# A minibinder on the strands of an S26 peptidase

The target, a Peptidase S26 domain-containing protein from Actinomycetota: MCVNSNFWCEYISHESETTAGLTRIRLMAKYASMVVEGDSMAPTYNAGDWLAGRWARYKLTGAHRIKVGNVIVIEREEQPGIFYVKRVTQTRTSGGHMPTIYVSSDNPAGTDSRQWGWIPITSVRAKIWFRFKRA

The starting minibinder, 88 residues long: DDNRPLELLMLLVESKVSEKLKNKIEKDIRKDPKAEDAALAVDGDDLVVFFAVRDEEEKEEVVKVIEKVLKKYGLKAQKEEFSIVKTQ

In silico complex, binder last:
């Protein structure tokens, strides 16, 4: 059913897994638009800003890799359905184990790895490229 | 009256475009006031055009502007709508 490269089949899996089968996945863009609702990335990104980026399975190497300094979107296992925008401040590879990242809010008052600890790389849903529209 | 809801849309162009060509296309698109906020990104074999509109009529107008410019460069866009994700 992914018959058109304009759509993103791999990013709807957890939304579509409640249906009667994986073959009923609706077509989705692989590129992302997000509206900022919180202030944890202020003043870099403010509530009402629109961000552009890309959904993917990110890793520490390869074509879809995460580096220190990148701004990313995470969805934590502890809070499914909640998307956070954070900045990667450290990355860690443990031999044979899942890579992890340490993330920071640009606003010191925001919640980040100071409370959450290291985050598995599989929690990363998107990488942010830029803000294209201000509130 | 800029407090009306905005919708993010994007157009996907399946073509390998250099950063220099992307910048030239972006500049040309932005010459039209209807599309002055449009932003382009290159991702592998894709050129992505991001823009925001307030309603369907504005969407049709902005898409026409973008498609006209893309055609000058021998490119063709496909429309793509996506879910708006709210972040904290």
């Amino acid at each position: 059913m992914c018959v058109n490269s304009n759509f993103w089949c791999e990013y709807i899996s957890h939304e579509s897994e409640t249906t009667a089968g994986l073959t009923r996945i609706r077509l989705m863009a692989k590129y992302a638009s997000m509206v900022v609702e919180g202030d944890s990335m202020a003043p870099t990104y403010n509530a009402g800003d629109w961000l552009a980026g890309r959904w993917a399975r990110y890793k520490l190497t390869g074509a879809h890799r995460i580096k220190v300094g990148n701004v990313i979107v995470i969805e934590r296992e502890e809070q499914p359905g909640i998307f956070y925008v954070k900045r990667v401040t450290q990355t860690r590879t443990s031999g044979g184990h899942m890579p992890t990242i340490y993330v920071s809010s640009d606003n010191p008052a925001g919640t980040d790895s100071r409370q959450w600890g290291w985050i598995p790389i599989t929690s990363v849903r998107a990488k942010i490229w830029f803000r294209f529209k201000r509130a | 009256d800029d407090n009306r809801p905005l919708e993010l849309l994007m157009l996907l162009v399946e073509s390998k475009v250099s950063e220099k060509l992307k910048n030239k296309i972006e500049k040309d698109i932005r010459k039209d006031p209807k599309a002055e906020d449009a932003a382009l990104a290159v991702d592998g074999d894709d050129l992505v055009v991001f823009f925001a509109v307030r309603d369907e009529e504005e969407k049709e107008e902005v898409v026409k502007v973008i498609e006209k410019v893309l055609k000058k460069y021998g490119l063709k866009a496909q429309k793509e709508e996506f879910s708006i994700v709210k972040t904290q």

The site lay mostly along the target's β-strands. The binder's first three strands covered an aromatic surface formed by target Y31, W50, W129, F130 and F132, while its aspartates met the positive charges of target K30, R54 and K133. Strand 5, at the binder's C-terminus, made backbone hydrogen bonds with target V35, E37, F83 and V85.

Every structure and outcome here was predicted, and none came from a measurement. A script chose the mutations, and each candidate was built on and compared with the best design so far, called the working design.

## The sheet face and strand 4

Changing L to S at position 8, in strand 1, was predicted to make a better binder than the starting design. The leucine had rested against target S33, W50 and F132. Serine gave up F132, kept W50 and formed a hydrogen bond with S33, which suggests that a small polar group suited the neighboring target hydroxyl. This candidate became the working design.

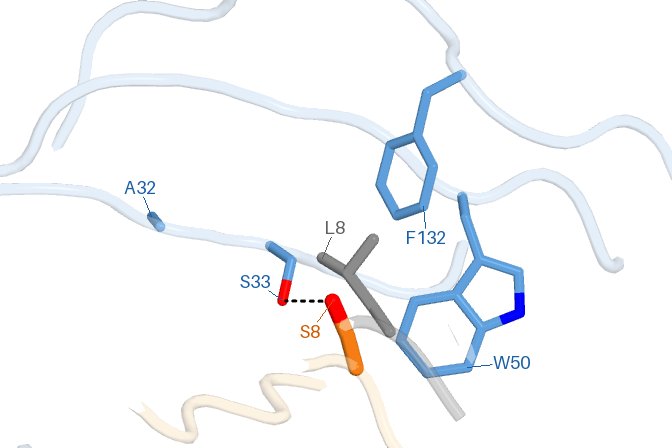
L to S at position 8, with the old side chain in gray, the new one in orange, and target A32, S33, W50 and F132 in blue. Only one of the repeated predictions is pictured each time, with dashes for its possible hydrogen bonds; the text goes by what most predictions agree on, which may be fewer bonds.

The modelled interaction was essentially unaffected by E to T at position 80, in strand 4. Neither side chain made lasting contact with the target, so removing the charge apparently had little to act on. The mutation was not kept.

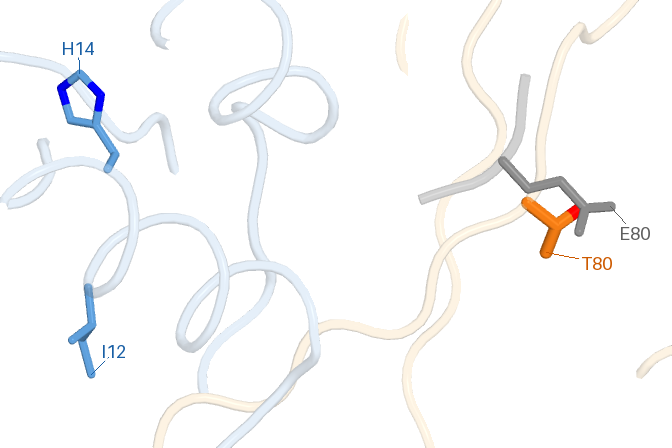
E to T at position 80, with target I12 and H14.

F to V at position 82, also in strand 4, left the predicted complex about as stable as before. The phenylalanine had only grazed target E10, and valine found no regular partner, so the ring seemed to contribute little. The working design stayed as it was.

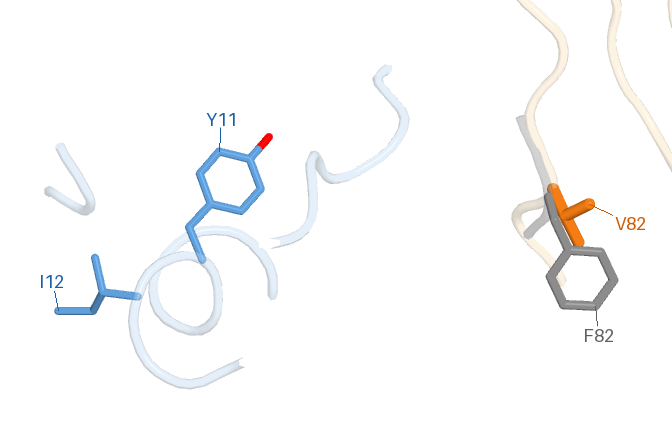
F to V at position 82, with target Y11 and I12.

Relative to the working design, D to V at position 43 was predicted to strongly disfavor complex formation. This strand 2 aspartate had formed a hydrogen bond with target Y31 and a salt bridge with target R54. Valine still lay against target Y31 and W129, but a hydrocarbon side chain can make neither polar link, which probably explains the cost. The aspartate stayed.

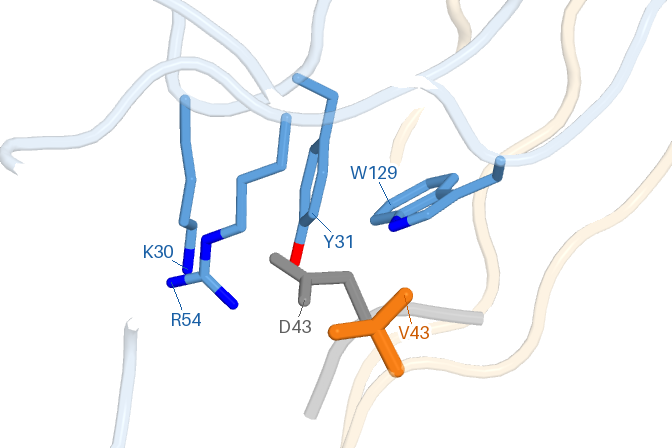
D to V at position 43, with target K30, Y31, R54 and W129.

With L to F at position 6, in strand 1, the interaction kept roughly the same computed strength. Both residues sat against target W50 and K133, so the larger ring reached no new partner. Binder A52 gained contact with K133 while binder D37 lost its packing there, perhaps an even trade. The candidate was set aside.

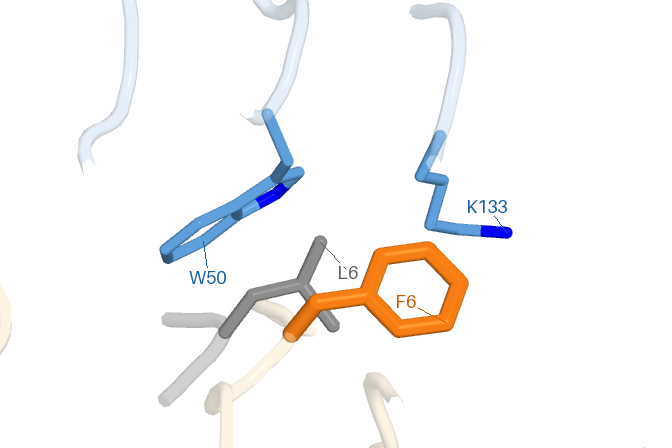
L to F at position 6, with target W50 and K133.

E to Y at position 80 was predicted to leave the binder about as good as the working design. Tyrosine brushed target W8, where glutamate had lacked a stable contact, and binder T87 added a backbone hydrogen bond to target G38. These gains brought no clear advantage, and the mutation was not adopted.

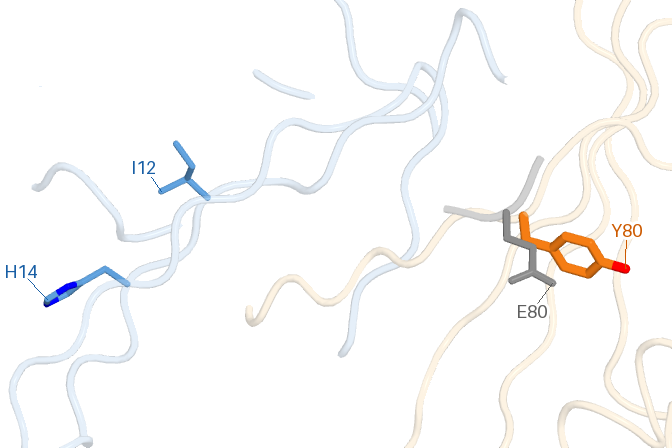
E to Y at position 80, with target I12 and H14.

## Strand 1, opposite target Y31 and W50

When M to I at position 10 came with E to L at position 81, the predicted interaction benefited. In strand 1, isoleucine kept methionine's contacts with target Y31 and A32. In strand 4, position 81 moved from target R26 to target E10. The β-branched isoleucine may have steadied its strand, but neither mutation was tested alone, so the credit belongs to the pair. Both were carried forward.

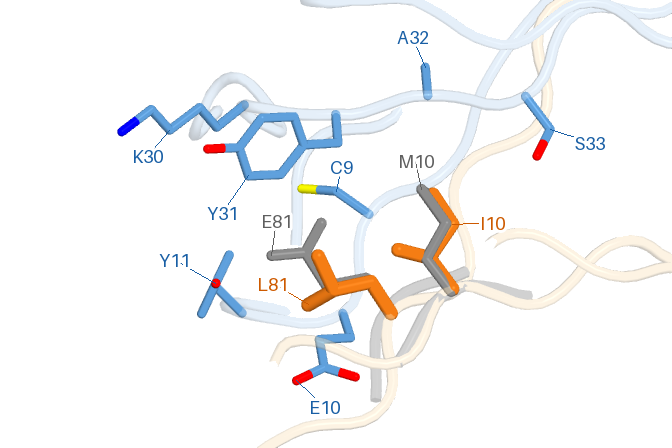
M to I at position 10 and E to L at position 81, with target E10, Y31, A32 and their neighbors.

E to P at position 7 destabilized the modelled complex and was dropped. Both residues only skimmed target W50, so the contacts did not explain the loss. Proline lacks a backbone NH and fits poorly within a β-sheet, and it may have distorted strand 1.

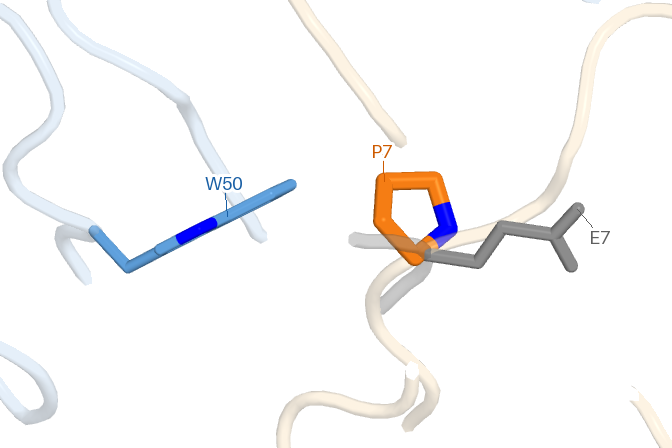
E to P at position 7, with target W50.

Together, L to F at position 6 and L to Y at position 40 strongly disfavored complex formation in the prediction. The binder shifted, position 6 came away from target W50 and K133, and binder D37 lost its salt bridge to K133. Position 40, in strand 2, had only glancing contact with target F130 either way. Since F6 had been neutral in an earlier background, the tyrosine or the combination was the likelier cause. Neither was kept.

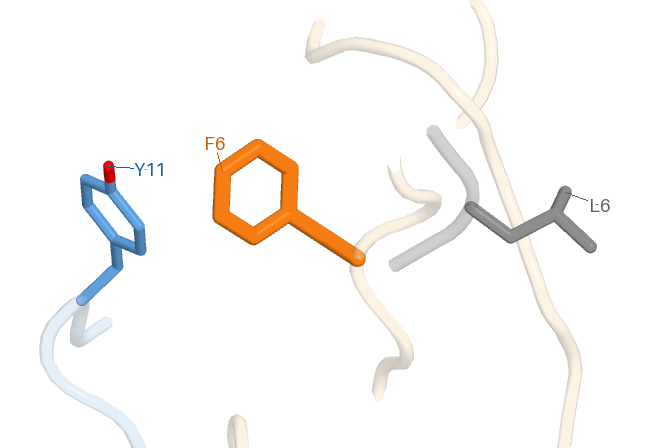
L to F at position 6, with target Y11 and the old binder laid onto the new pose.

With I to K at position 10, the interaction lost computed strength against the working design. Lysine kept target Y31 and hydrogen-bonded to target S33, but let go of target A32. The binder moved, and its S83 lost both contact with A32 and a backbone hydrogen bond with S33. The new bond apparently did not repay that disruption, and isoleucine stayed.

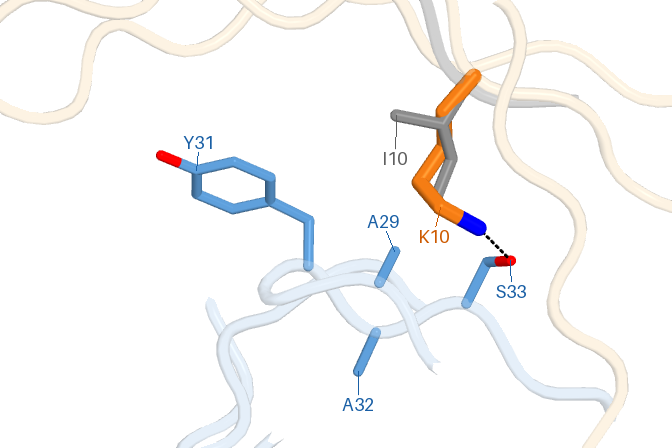
I to K at position 10, with target A29, Y31, A32 and S33.

I to L at position 10 was predicted to make a poorer binder. Leucine hardly reached target Y31 and lost target A32, and the backbone bond between binder S83 and target S33 disappeared again. These side chains are isomers that branch at different carbons, so shape seemed to matter beyond hydrophobicity. The working design was unchanged.

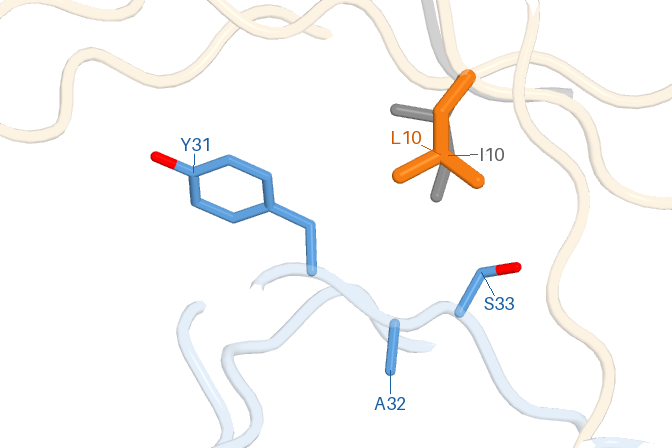
I to L at position 10, with target Y31, A32 and S33.

With L to K at position 6 and E to Y at position 80, the modelled interaction benefited, and both entered the working design. Lysine lost target K133 and only brushed target W50, but binder P5 and A52 now met W50, and binder D37 settled against K133. Tyrosine kept a faint contact with target E10 and added one with target Y11. Its earlier neutral result hints that repacking around position 6 mattered, although lysine was never tested alone.

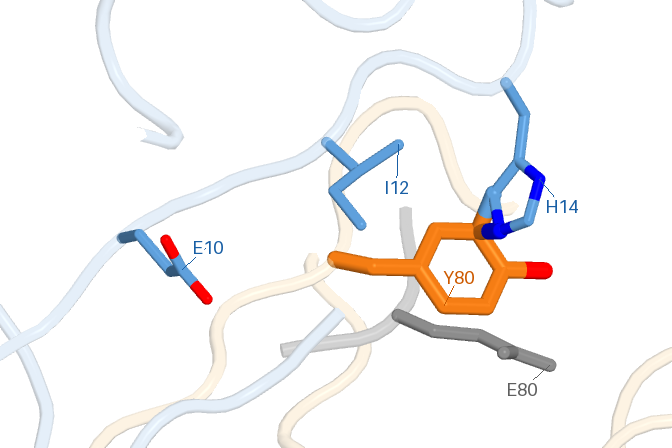
E to Y at position 80, with target E10, I12 and H14.

Combining I to Y at position 10 with K to F at position 86 destabilized the predicted complex. Tyrosine hydrogen-bonded to the backbone of target K30 and Y31 but lost target A32. In strand 5, phenylalanine kept target V35 and lost target E37, whose negative charge is a more natural match for lysine. Binder D43 also lost a salt bridge to target K30. Either mutation could have been responsible, and both were discarded.

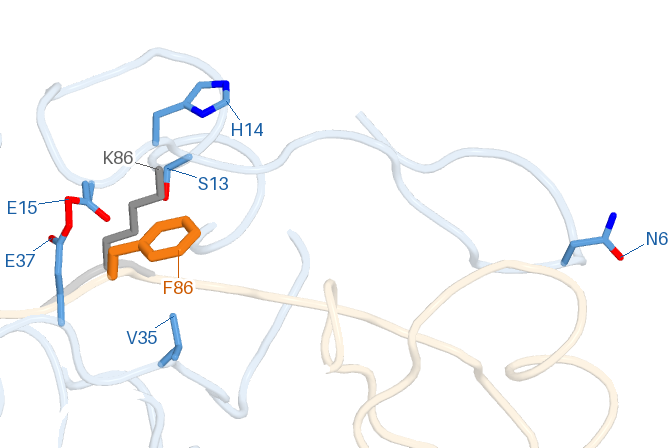
K to F at position 86, with target residues including V35 and E37.

## The acidic patch and the loop before strand 5

Relative to the working design, D to M at position 43 with K to Y at position 59 was predicted to strongly disfavor the complex. Methionine stayed against target Y31 and W129 but gave up the Y31 hydrogen bond and salt bridges to target K30 and R54, and the binder shifted. Position 59, in helix 2, went from no regular contact to grazing target W8. The echo of the valine result points toward the lost aspartate, without clearing the tyrosine. The pair was dropped.

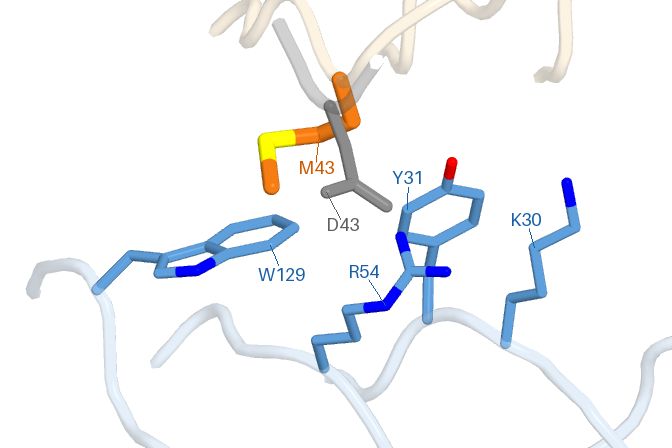
D to M at position 43, with target K30, Y31, R54 and W129.

With I to S at position 84, in the loop before strand 5, the interaction gained predicted strength. Isoleucine had leaned on target W50, whereas serine had no steady partner. The binder resettled, losing backbone hydrogen bonds to target S33 but bringing its own I10 and F50 against that residue and its A52 against target K133. The benefit was probably indirect, with a smaller loop residue letting the sheet sit differently. Serine was carried forward.

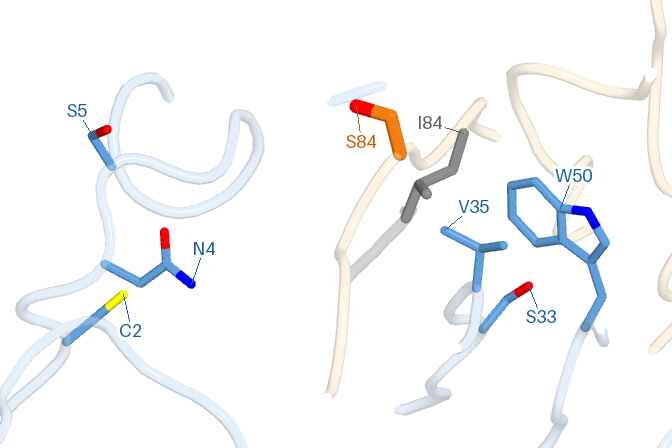
I to S at position 84, with target residues including S33, V35 and W50.

E to G at position 7 plus D to E at position 46 was predicted to give a poorer binder. In strand 3, the longer glutamate preserved the salt bridge to target K30 and the hydrogen bond to target Y31, while position 7 still only skimmed target W50. The pose changed, and binder Q88 lost contact with target Y84. Glycine's flexibility or glutamate's extra reach might have been at fault, but the contacts did not settle it. Neither mutation was retained.

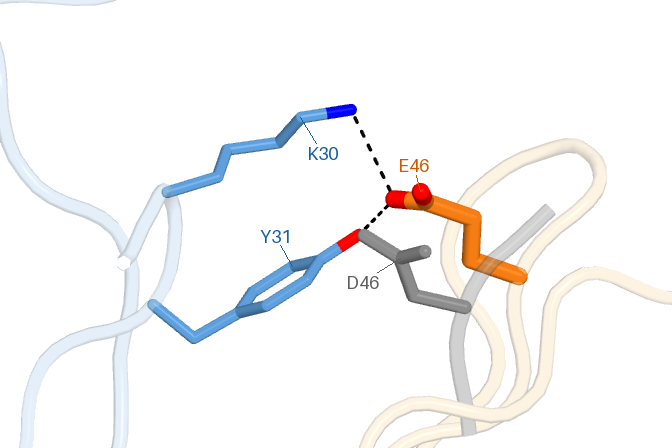
D to E at position 46, with target K30 and Y31.

## Strand 3 and the aromatic patch

F to I at position 50 greatly destabilized the modelled complex. This strand 3 phenylalanine had spanned target S33, A52, W129 and F132. Isoleucine reached only A52 and F132 of that group, and the binder shifted, with its T87 losing contacts too. The smaller side chain seemed unable to fill the space, and phenylalanine stayed.

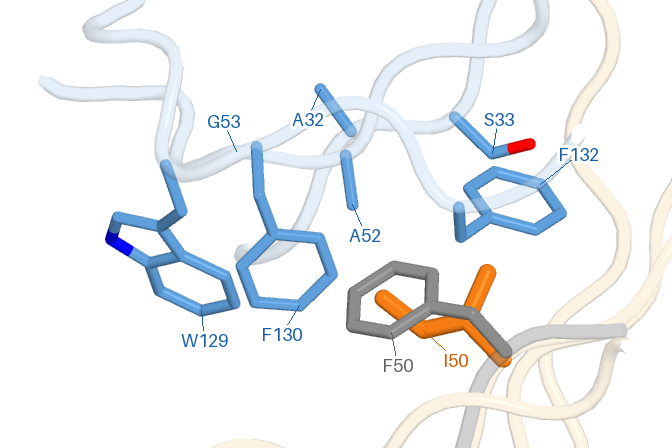
F to I at position 50, with target residues including S33, A52, W129 and F132.

In the prediction, F to W at position 50 seemed to leave complex formation unaffected. Tryptophan kept target A52, W129 and F132, added target Y31 and F130, and hydrogen-bonded to the backbone of target A32. It lost target S33, however, as did a hydrogen bond from binder S83. A larger aromatic ring apparently fitted without offering a net gain, so the working design kept phenylalanine.

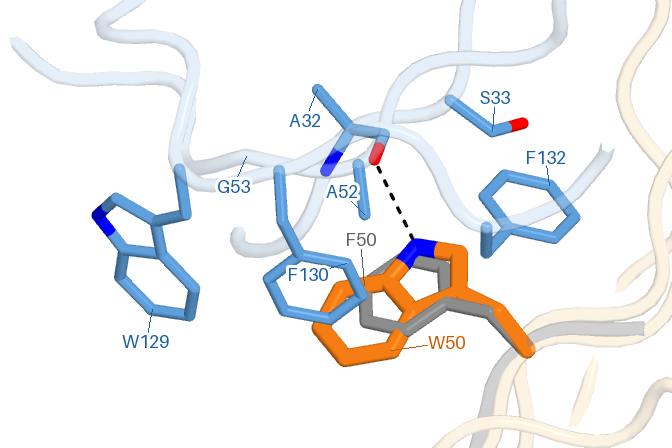
F to W at position 50, with target residues including A32, A52, W129, F130 and F132.

## What this target wants from a binder

The best design overall was the candidate that introduced serine at position 84: DDNRPKESLILLVESKVSEKLKNKIEKDIRKDPKAEDAALAVDGDDLVVFFAVRDEEEKEEVVKVIEKVLKKYGLKAQKYLFSSVKTQ

It differed from the start in carrying K6, S8, I10, Y80, L81 and S84. It was predicted to bind far better, and its interface was modelled with confidence.

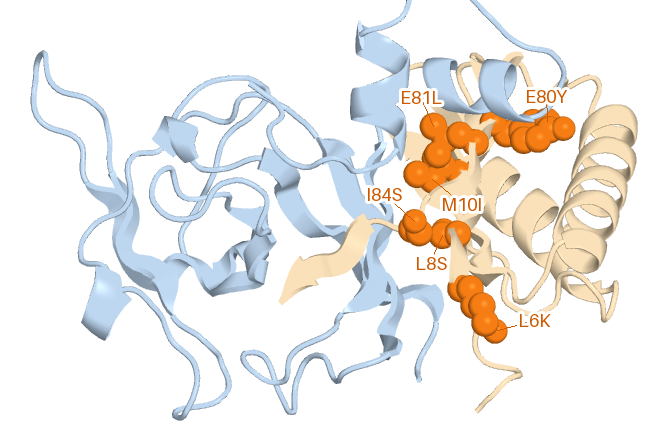
The whole final complex, with the target in pale blue, the binder in pale orange and the side chains that differ from the start as orange spheres.

The predictions favored an aromatic center bordered by acidic residues. Binder position 50 did best with a large ring, F or W, against target W129 and F132. Position 43 favored aspartate, linked to target Y31 and R54. Binder D46 and D37 supplied salt bridges to target K30 and K133, and binder residues 85 to 88 paired with the target's backbone, although no candidate isolated these contributions.

Around that center, the predictions favored fit over bulk: serine at binder position 8 to hydrogen-bond with target S33, isoleucine at 10 against target Y31, and a small serine in the loop at 84. Binder K6, Y80 and L81 arrived in pairs of mutations, so their individual value remained uncertain, and single changes at 80 and 82 made little difference.

The computed results argued most strongly against a hydrophobic replacement for binder D43 or a smaller aliphatic residue at position 50. They also advised against proline at position 7 and against trading the isoleucine at position 10 for lysine or even leucine.